Substitutions in a nanobody against a Treponema glutaredoxin domain-containing protein

Target sequence: MLNVYGSKMCPDCIELEKAFAAEGVAYEYHDITGNLKELKAFLALRDSNEKFAKAKEKGLIGIPIVQTEDGSLTFKWQEFLKTPPQKAECSDGVCGVPQK

Starting nanobody: QVQLQESGGGLVQPGGSLRLSCAASGDFDDDDSVGWYRQAPGHQRELVAVKYVVVRTRYTESVKGRFTISRDNARKMVYLQMNSLKPEDTAVYYCNAQAEGPGDFGFKTENYWGQGTQVTVSS

Folding the sequences together gives this model.
Amino acid sequence: MLNVYGSKMCPDCIELEKAFAAEGVAYEYHDITGNLKELKAFLALRDSNEKFAKAKEKGLIGIPIVQTEDGSLTFKWQEFLKTPPQKAECSDGVCGVPQK
Amino acid sequence: QVQLQESGGGLVQPGGSLRLSCAASGDFDDDDSVGWYRQAPGHQRELVAVKYVVVRTRYTESVKGRFTISRDNARKMVYLQMNSLKPEDTAVYYCNAQAEGPGDFGFKTENYWGQGTQVTVSS
Repeated sequence: MLNVYGSKMCPDCIELEKAFAAEGVAYEYHDITGNLKELKAFLALRDSNEKFAKAKEKGLIGIPIVQTEDGSLTFKWQEFLKTPPQKAECSDGVCGVPQK
Repeated sequence: QVQLQESGGGLVQPGGSLRLSCAASGDFDDDDSVGWYRQAPGHQRELVAVKYVVVRTRYTESVKGRFTISRDNARKMVYLQMNSLKPEDTAVYYCNAQAEGPGDFGFKTENYWGQGTQVTVSS
């Protein structure tokens, strides 16, 4: 079971929930702005994990973030999609993966 | 900013092998997911292999058992070992990195691509 920490006020978090729902990705959602218990749990993760070092340096909250069953953390939630969205970036005239 | 530079393409006979290399530079780090895509003439670019950090490595069905993606974090290199090559593997192969860019309250994925290397399998 994936654990997602986010907020209903966060556009990236809203996008994550839409994408996971559309592909039936199983997850538990922890809304850190709707529940102080969830906020406290998130802060414990944030304060004890170097994964958040860049977020802290840049003054970011660090959401959305996904925690896997083995406790690993990642900001790259698109990796859990079956058909990951592949927006191509052009590099010196070479353009990338087609979209459907 | 991540820069990617492929090498190792060439002409090979069916049943042969090639190893593609991709040198990464700039803000490339161990947390970036890496992959290989290919594009044949008249076709859309397609996934070949992606090596994620926390999720299982993924291969397109037609290359499973024949191709292996790997990486060397110390040297900032990504590899694609291609065995038992077939004419339908003929394409330009592109290295890809999925790096962290700025998001709303955290980070979001940014994709970087190399210029590609030609692999030709001719009978």

Numbering runs sequentially along each chain, without an antibody scheme. The binder's CDR3 lies against the target's C10–D12 and L60–I63 segments and reaches F75. CDR1 meets target K51, K54, K76 and E79, while CDR2 covers target T74, E79 and F80. All structures and binding effects here are computed, not measured.

Substitutions are always in the binder. Each mutant is built on and compared with the baseline, the best design so far.

1. What does F107L do in CDR3, where F107 rests against target K54, A55, K58, L60 and F75? Prediction: It is neutral, and the baseline stays. Leucine reaches only A55 and F75, suggesting that the ring's wider coverage is dispensable here.

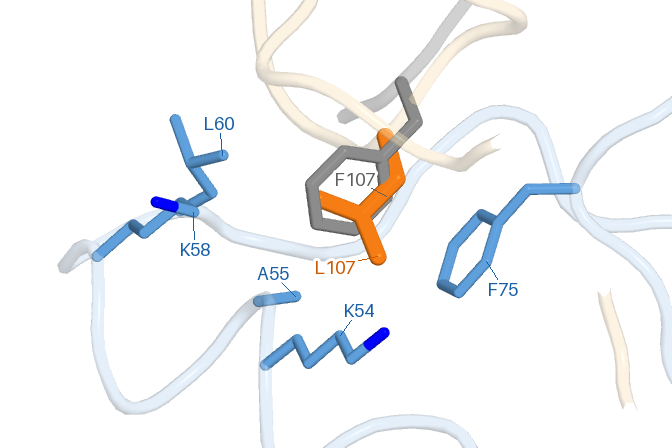
F107L beside target A55, L60 and F75, with the old side chain gray, the new one orange and target residues blue. Dashes in these pictures mark polar contacts in a single prediction; the description keeps to bonds found in a majority of the models.

2. Next comes V54Y in CDR2: what happens where valine touches target T74 and F80? Prediction: The calculation favors it, making it the baseline. Tyrosine keeps both contacts and adds a backbone hydrogen bond to target E79. That bond and the larger surface may outweigh the lost salt bridges from binder D29 to target K54 and binder E100 to target K76.

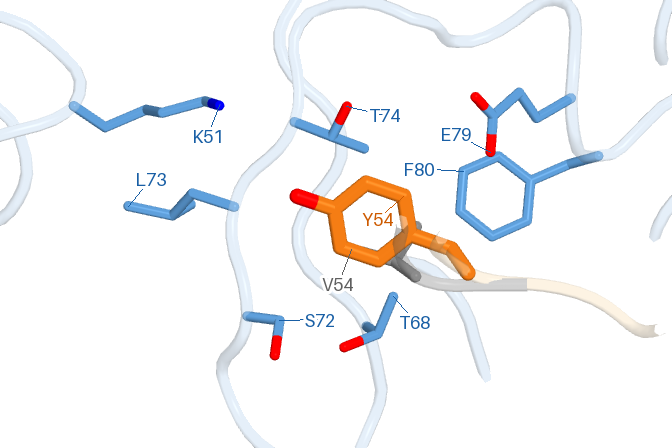
V54Y with target T74, E79 and F80.

3. CDR3's T109 hydrogen-bonds to target Q78. How does T109Y fare? Prediction: It is severely damaging. No reliable binding arrangement emerges, so crowding by the ring is only a possible explanation.

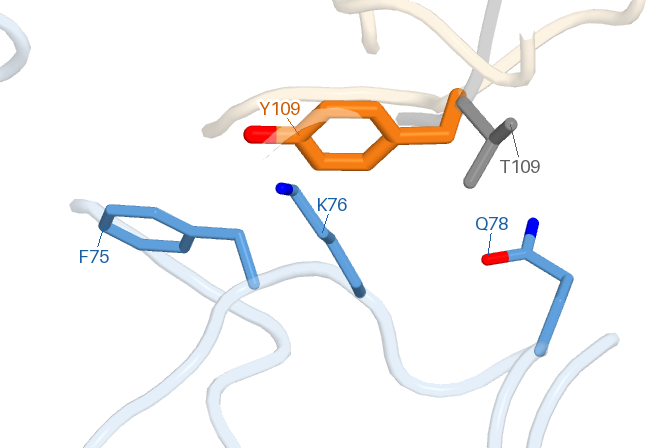
T109Y near target F75, K76 and Q78.

4. What about D31F/D32T/Y52F? In CDR1, D31 pairs with target K51 and K76, and D32 with K76; CDR2's Y52 lies against target E79. Prediction: This mutant is far inferior by the score and cannot be placed confidently. Removing acids that face lysines is a plausible cause, though no substitution is isolated.

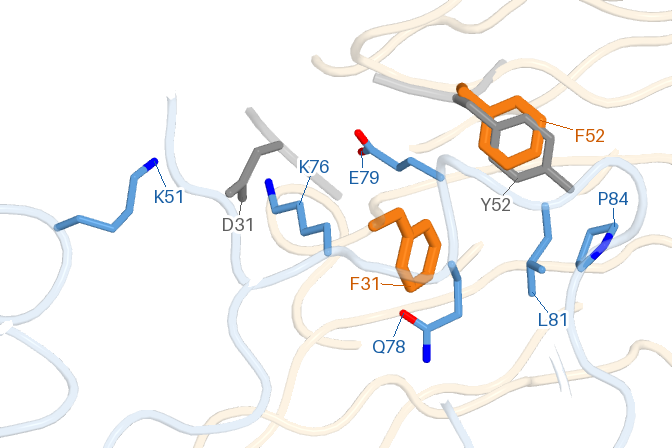
Y52F and D31F with target K51, K76 and E79.

5. Binder Y54 contacts target T74, E79 and F80, and V55 also touches F80. What follows from Y54K/V55M? Prediction: Binding is reduced, and the modelled placement is uncertain. Two flexible chains may cover this patch less well than a ring and a compact valine.

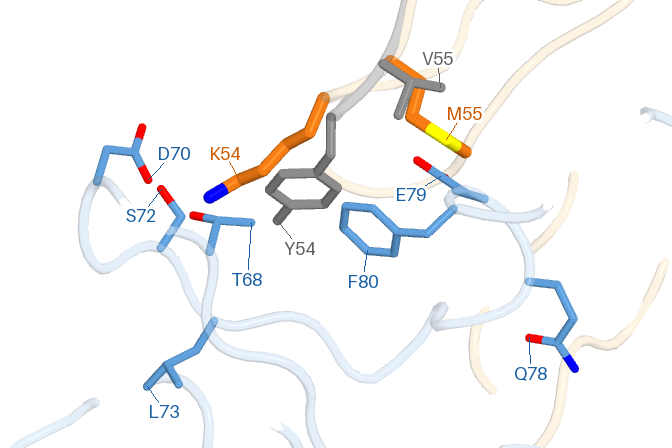
Y54K/V55M overlaid on the baseline pose, near target E79 and F80.

6. How does A99L/T109K behave, given that CDR3's A99 grazes target K76 and T109 bonds to target Q78? Prediction: It is strongly disfavored, with no dependable pose. Both replacements of T109 accompany large losses, hinting that its small hydroxyl side chain fits, although A99L may contribute.

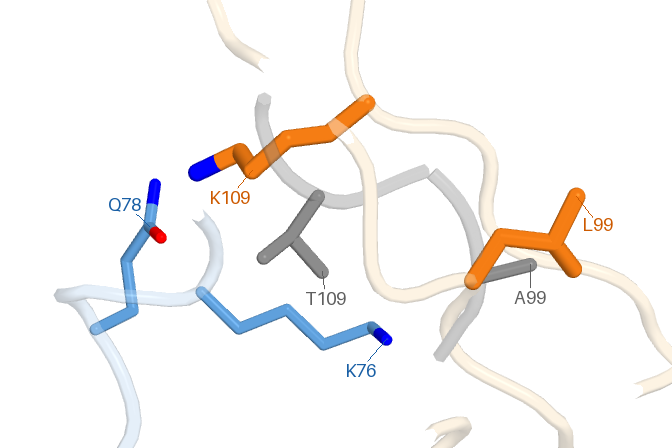
A99L/T109K overlaid on the baseline pose, beside target K76 and Q78.

7. F105 touches target C10 and I61, F105 and G106 bond backbone to backbone with target I61–I63, and F107 covers the patch around target F75. What does F105P/G106S/F107Y do? Prediction: It is highly deleterious, leaving the complex poorly defined. Proline lacks an amide hydrogen and serine restricts the backbone more than glycine, so either could disrupt the pairing.

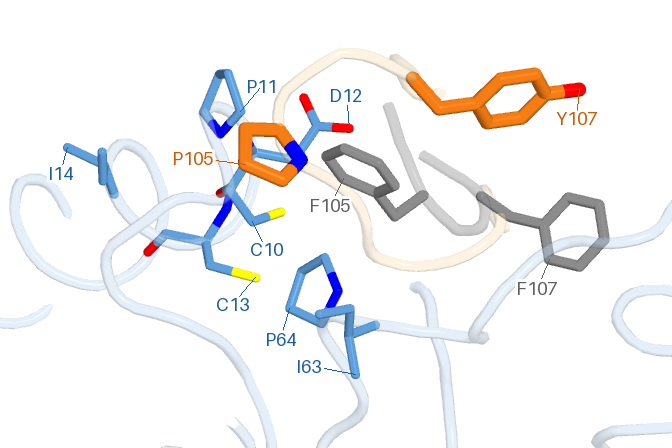
F105P and F107Y overlaid on the baseline pose, near target C10, P11 and I63.

8. And Y52R/V53A/G106R? Y52 touches target E79, V53 makes a backbone hydrogen bond to it, and G106 bonds to target I63. Prediction: Binding is greatly reduced, and no convincing pose appears. Position 106 may lack room for a side chain, but the CDR2 substitutions cloud that inference.

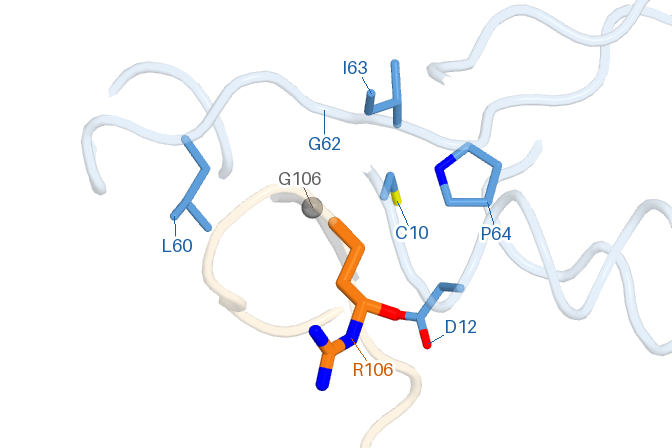
G106R beside target G62, I63 and P64.

9. V55 meets target F80, while F105 touches target C10 and I61 and pairs with the I61–I63 backbone. What comes of adding hydroxyls with V55T/F105Y? Prediction: The pair is advantageous and joins the baseline. Tyrosine preserves the phenylalanine's contacts, and threonine only brushes target E79. These contacts do not explain the gain.

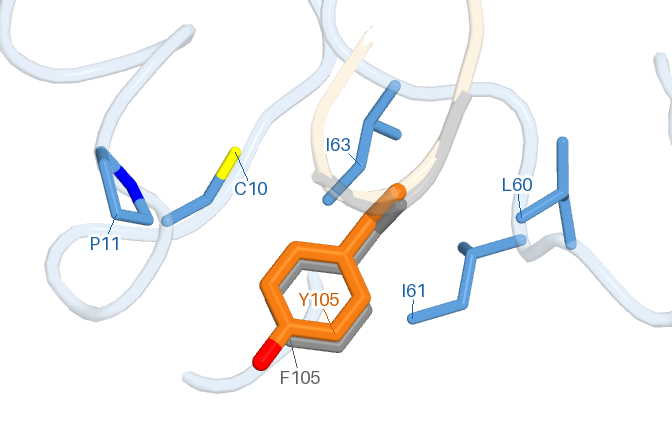
F105Y with target C10, I61 and I63.

10. What is the effect of D31E/E100D/N111K? D31 pairs with target K51 and K76, CDR3's E100 pairs with K51, and N111 has no lasting contact. Prediction: The calculation strongly disfavors it and settles on no trustworthy arrangement. Both acids keep their charge, so altered reach or the added lysine could be responsible.

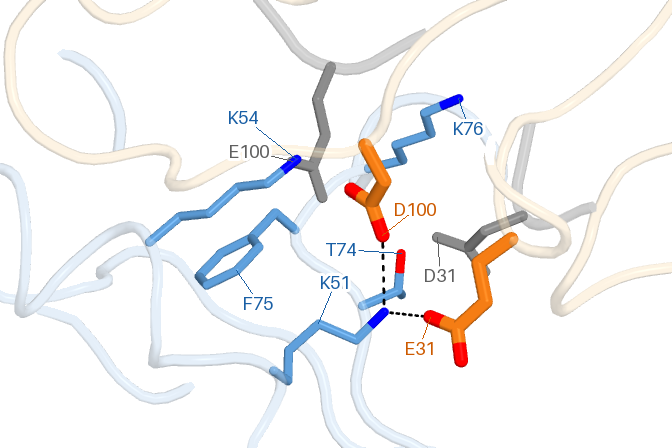
E100D and D31E with target K51 and K76.

11. Y52 lies on target E79, F107 spans target K54, A55, K58, L60 and F75, and E110 has no regular partner. How does Y52S/F107L/E110W compare? Prediction: It is far inferior. Serine hydrogen-bonds to E79, leucine retains only F75, and tryptophan meets target E89. Binder V53 and Y54 lose their backbone bonds to E79. Since F107L was tolerated on an earlier baseline, a loosened CDR2 is a reasonable suspect.

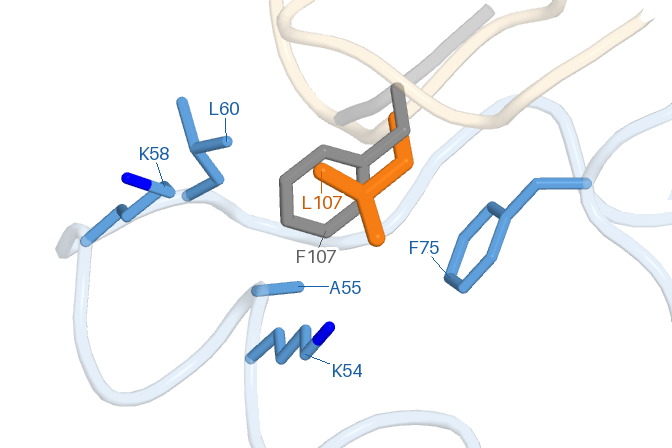
F107L with target A55, L60 and F75.

12. CDR3's K108 forms a salt bridge with target D12. What does K108R change? Prediction: Binding is essentially unchanged, so the baseline stands. Arginine bridges both D12 and E15 of the target, and binder Y105 gains contact with target I63. Extra contacts need not bring a net benefit.

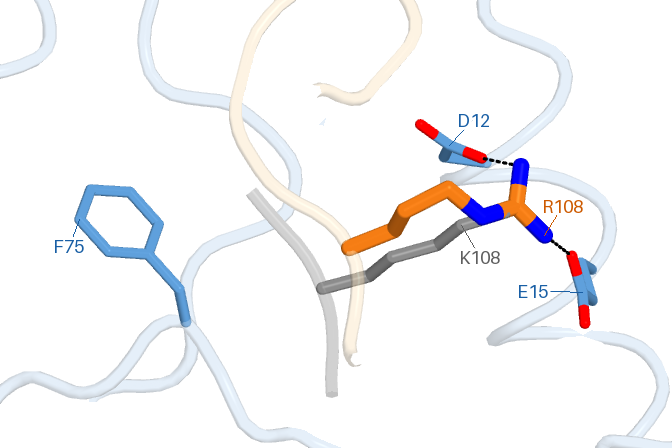
K108R with target D12 and E15.

13. How about Y52G/Q98V, where Y52 touches target E79 and CDR3's Q98 skims target K76? Prediction: It is very damaging. Glycine holds no contact, valine only grazes K76 and E79, and framework Y37, L47 and W113 lose contacts along target P84–A88. The missing ring may have helped seat that stretch, though Y52 is never changed alone.

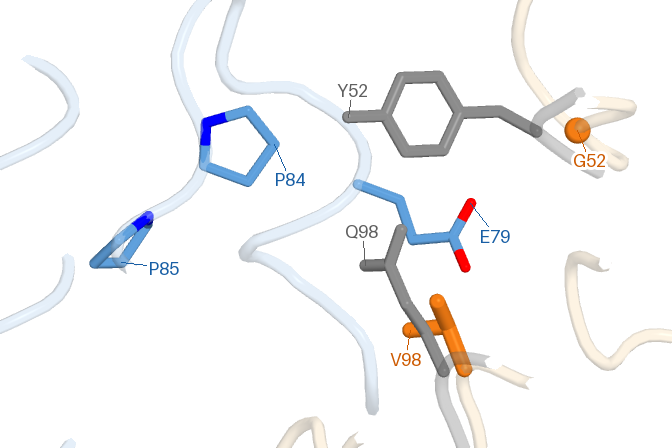
Y52G/Q98V with target E79, P84 and P85.

14. D31 pairs with target K51 and K76. CDR3's D104 touches target P11 and hydrogen-bonds with target D12, despite their like charges. What does D31N/D104R do? Prediction: It is deleterious. Asparagine keeps a backbone bond to K76 but no salt bridges, and arginine makes only glancing contact with target P11, D12 and L60. The lost bonds probably outweigh any relief of repulsion.

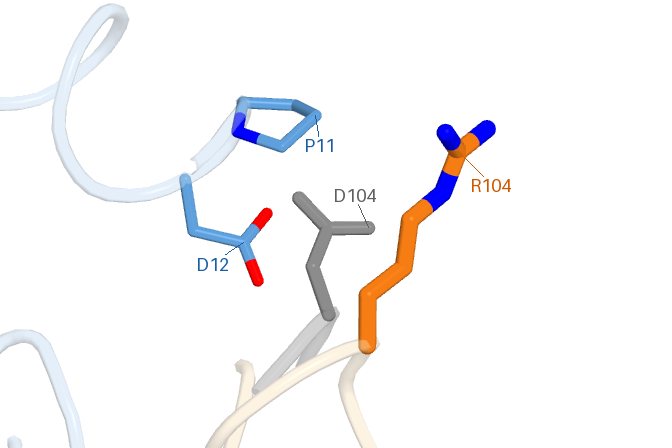
D104R beside target P11 and D12.

15. What happens with E100L/D104S/K108R? E100 pairs with target K51, D104 sits against target P11 and D12, and K108 pairs with D12. Prediction: The mutant is superior by the score and becomes the baseline. Leucine lies against target F75 and K76, serine hydrogen-bonds with D12 without charge repulsion, and arginine reaches target D12, E15 and Q99. Binder Y54 gains a hydrogen bond to K51, while binder D31 loses its salt bridge to K76. Because K108R alone was neutral, the gain probably involves the new nonpolar contact, the relieved repulsion, or both.

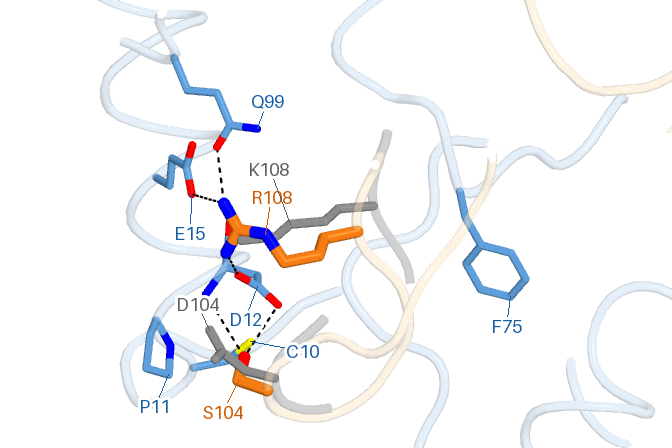
D104S and K108R with target P11, D12, E15 and Q99.

16. CDR1's S33 hydrogen-bonds to target E79, and R108 engages target D12, E15 and Q99. How does S33I/R108H fare? Prediction: Binding is sharply reduced. Isoleucine touches target K76 and E79 without the hydrogen bond, and histidine keeps only a hydrogen bond to D12. Shorter and usually uncharged, histidine seems a poor partner for these acids, though either substitution could be costly.

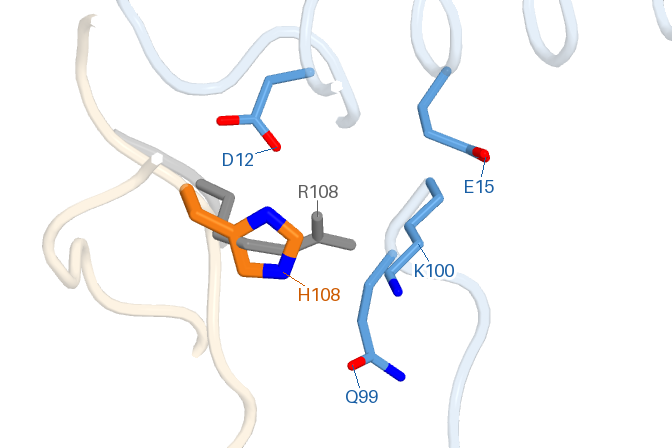
R108H with target D12, E15 and Q99.

17. V53 makes a backbone bond to target E79, S104 bonds with target D12, and N111 now touches target V97. What does V53L/S104I/N111S do? Prediction: It is strongly disfavored. Leucine scarcely reaches E79, isoleucine keeps target P11 and a backbone bond to D12 but has no hydroxyl, and S111 loses V97. Small losses at separate sites may add up.

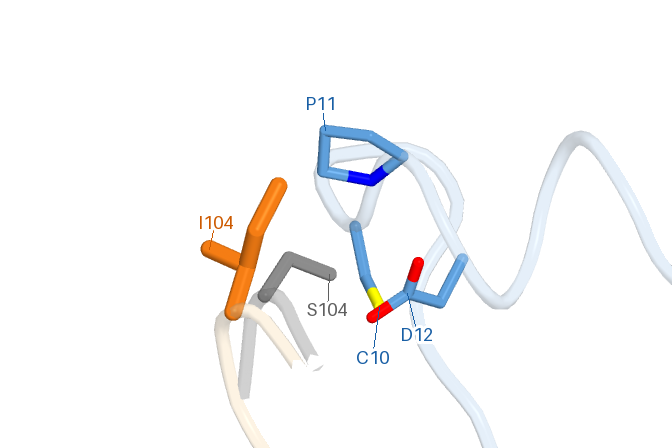
S104I with target C10, P11 and D12.

The best design is mutant 15, carrying V54Y/V55T/E100L/D104S/F105Y/K108R. It is far superior to the start by the score, and its predicted interface is moderately confident.

Final nanobody: QVQLQESGGGLVQPGGSLRLSCAASGDFDDDDSVGWYRQAPGHQRELVAVKYVYTRTRYTESVKGRFTISRDNARKMVYLQMNSLKPEDTAVYYCNAQALGPGSYGFRTENYWGQGTQVTVSS

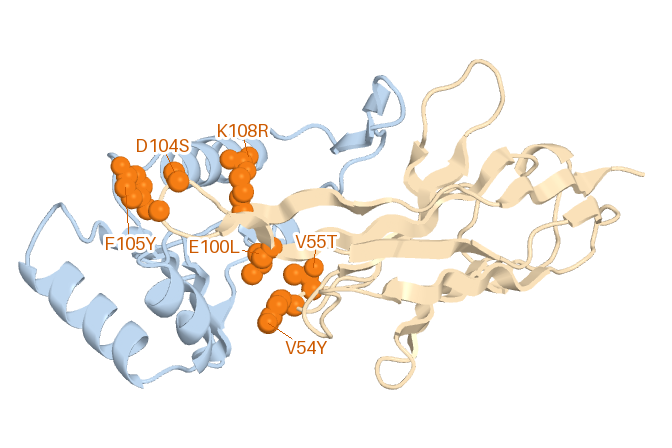
The final complex, with the target pale blue, the binder pale orange and side chains that differ from the start as orange spheres.

What does this target want? The predictions favor a CDR3 that pairs with the target's I61–I63 backbone, using an aromatic residue at binder 105 and glycine at 106. Near target D12 and E15, they favor a small, neutral hydrogen-bonding residue at 104 and lysine or arginine at 108. Nonpolar side chains at 100 and 107 suit target F75, and threonine at 109 suits target Q78.

Around target E79 and F80, they favor binder S33, tyrosines at 52 and 54, and compact residues at 53 and 55. Aspartates at 31 and 32 complement target K51 and K76, while the framework supports the target's P84–V97 stretch.

The calculations argue against bulky residues at 104, 106 or 109, proline at 105, replacing Y52, and stripping the CDR1 acids. Only V54Y is shown to be favored on its own, and most other preferences are inferred from combined substitutions.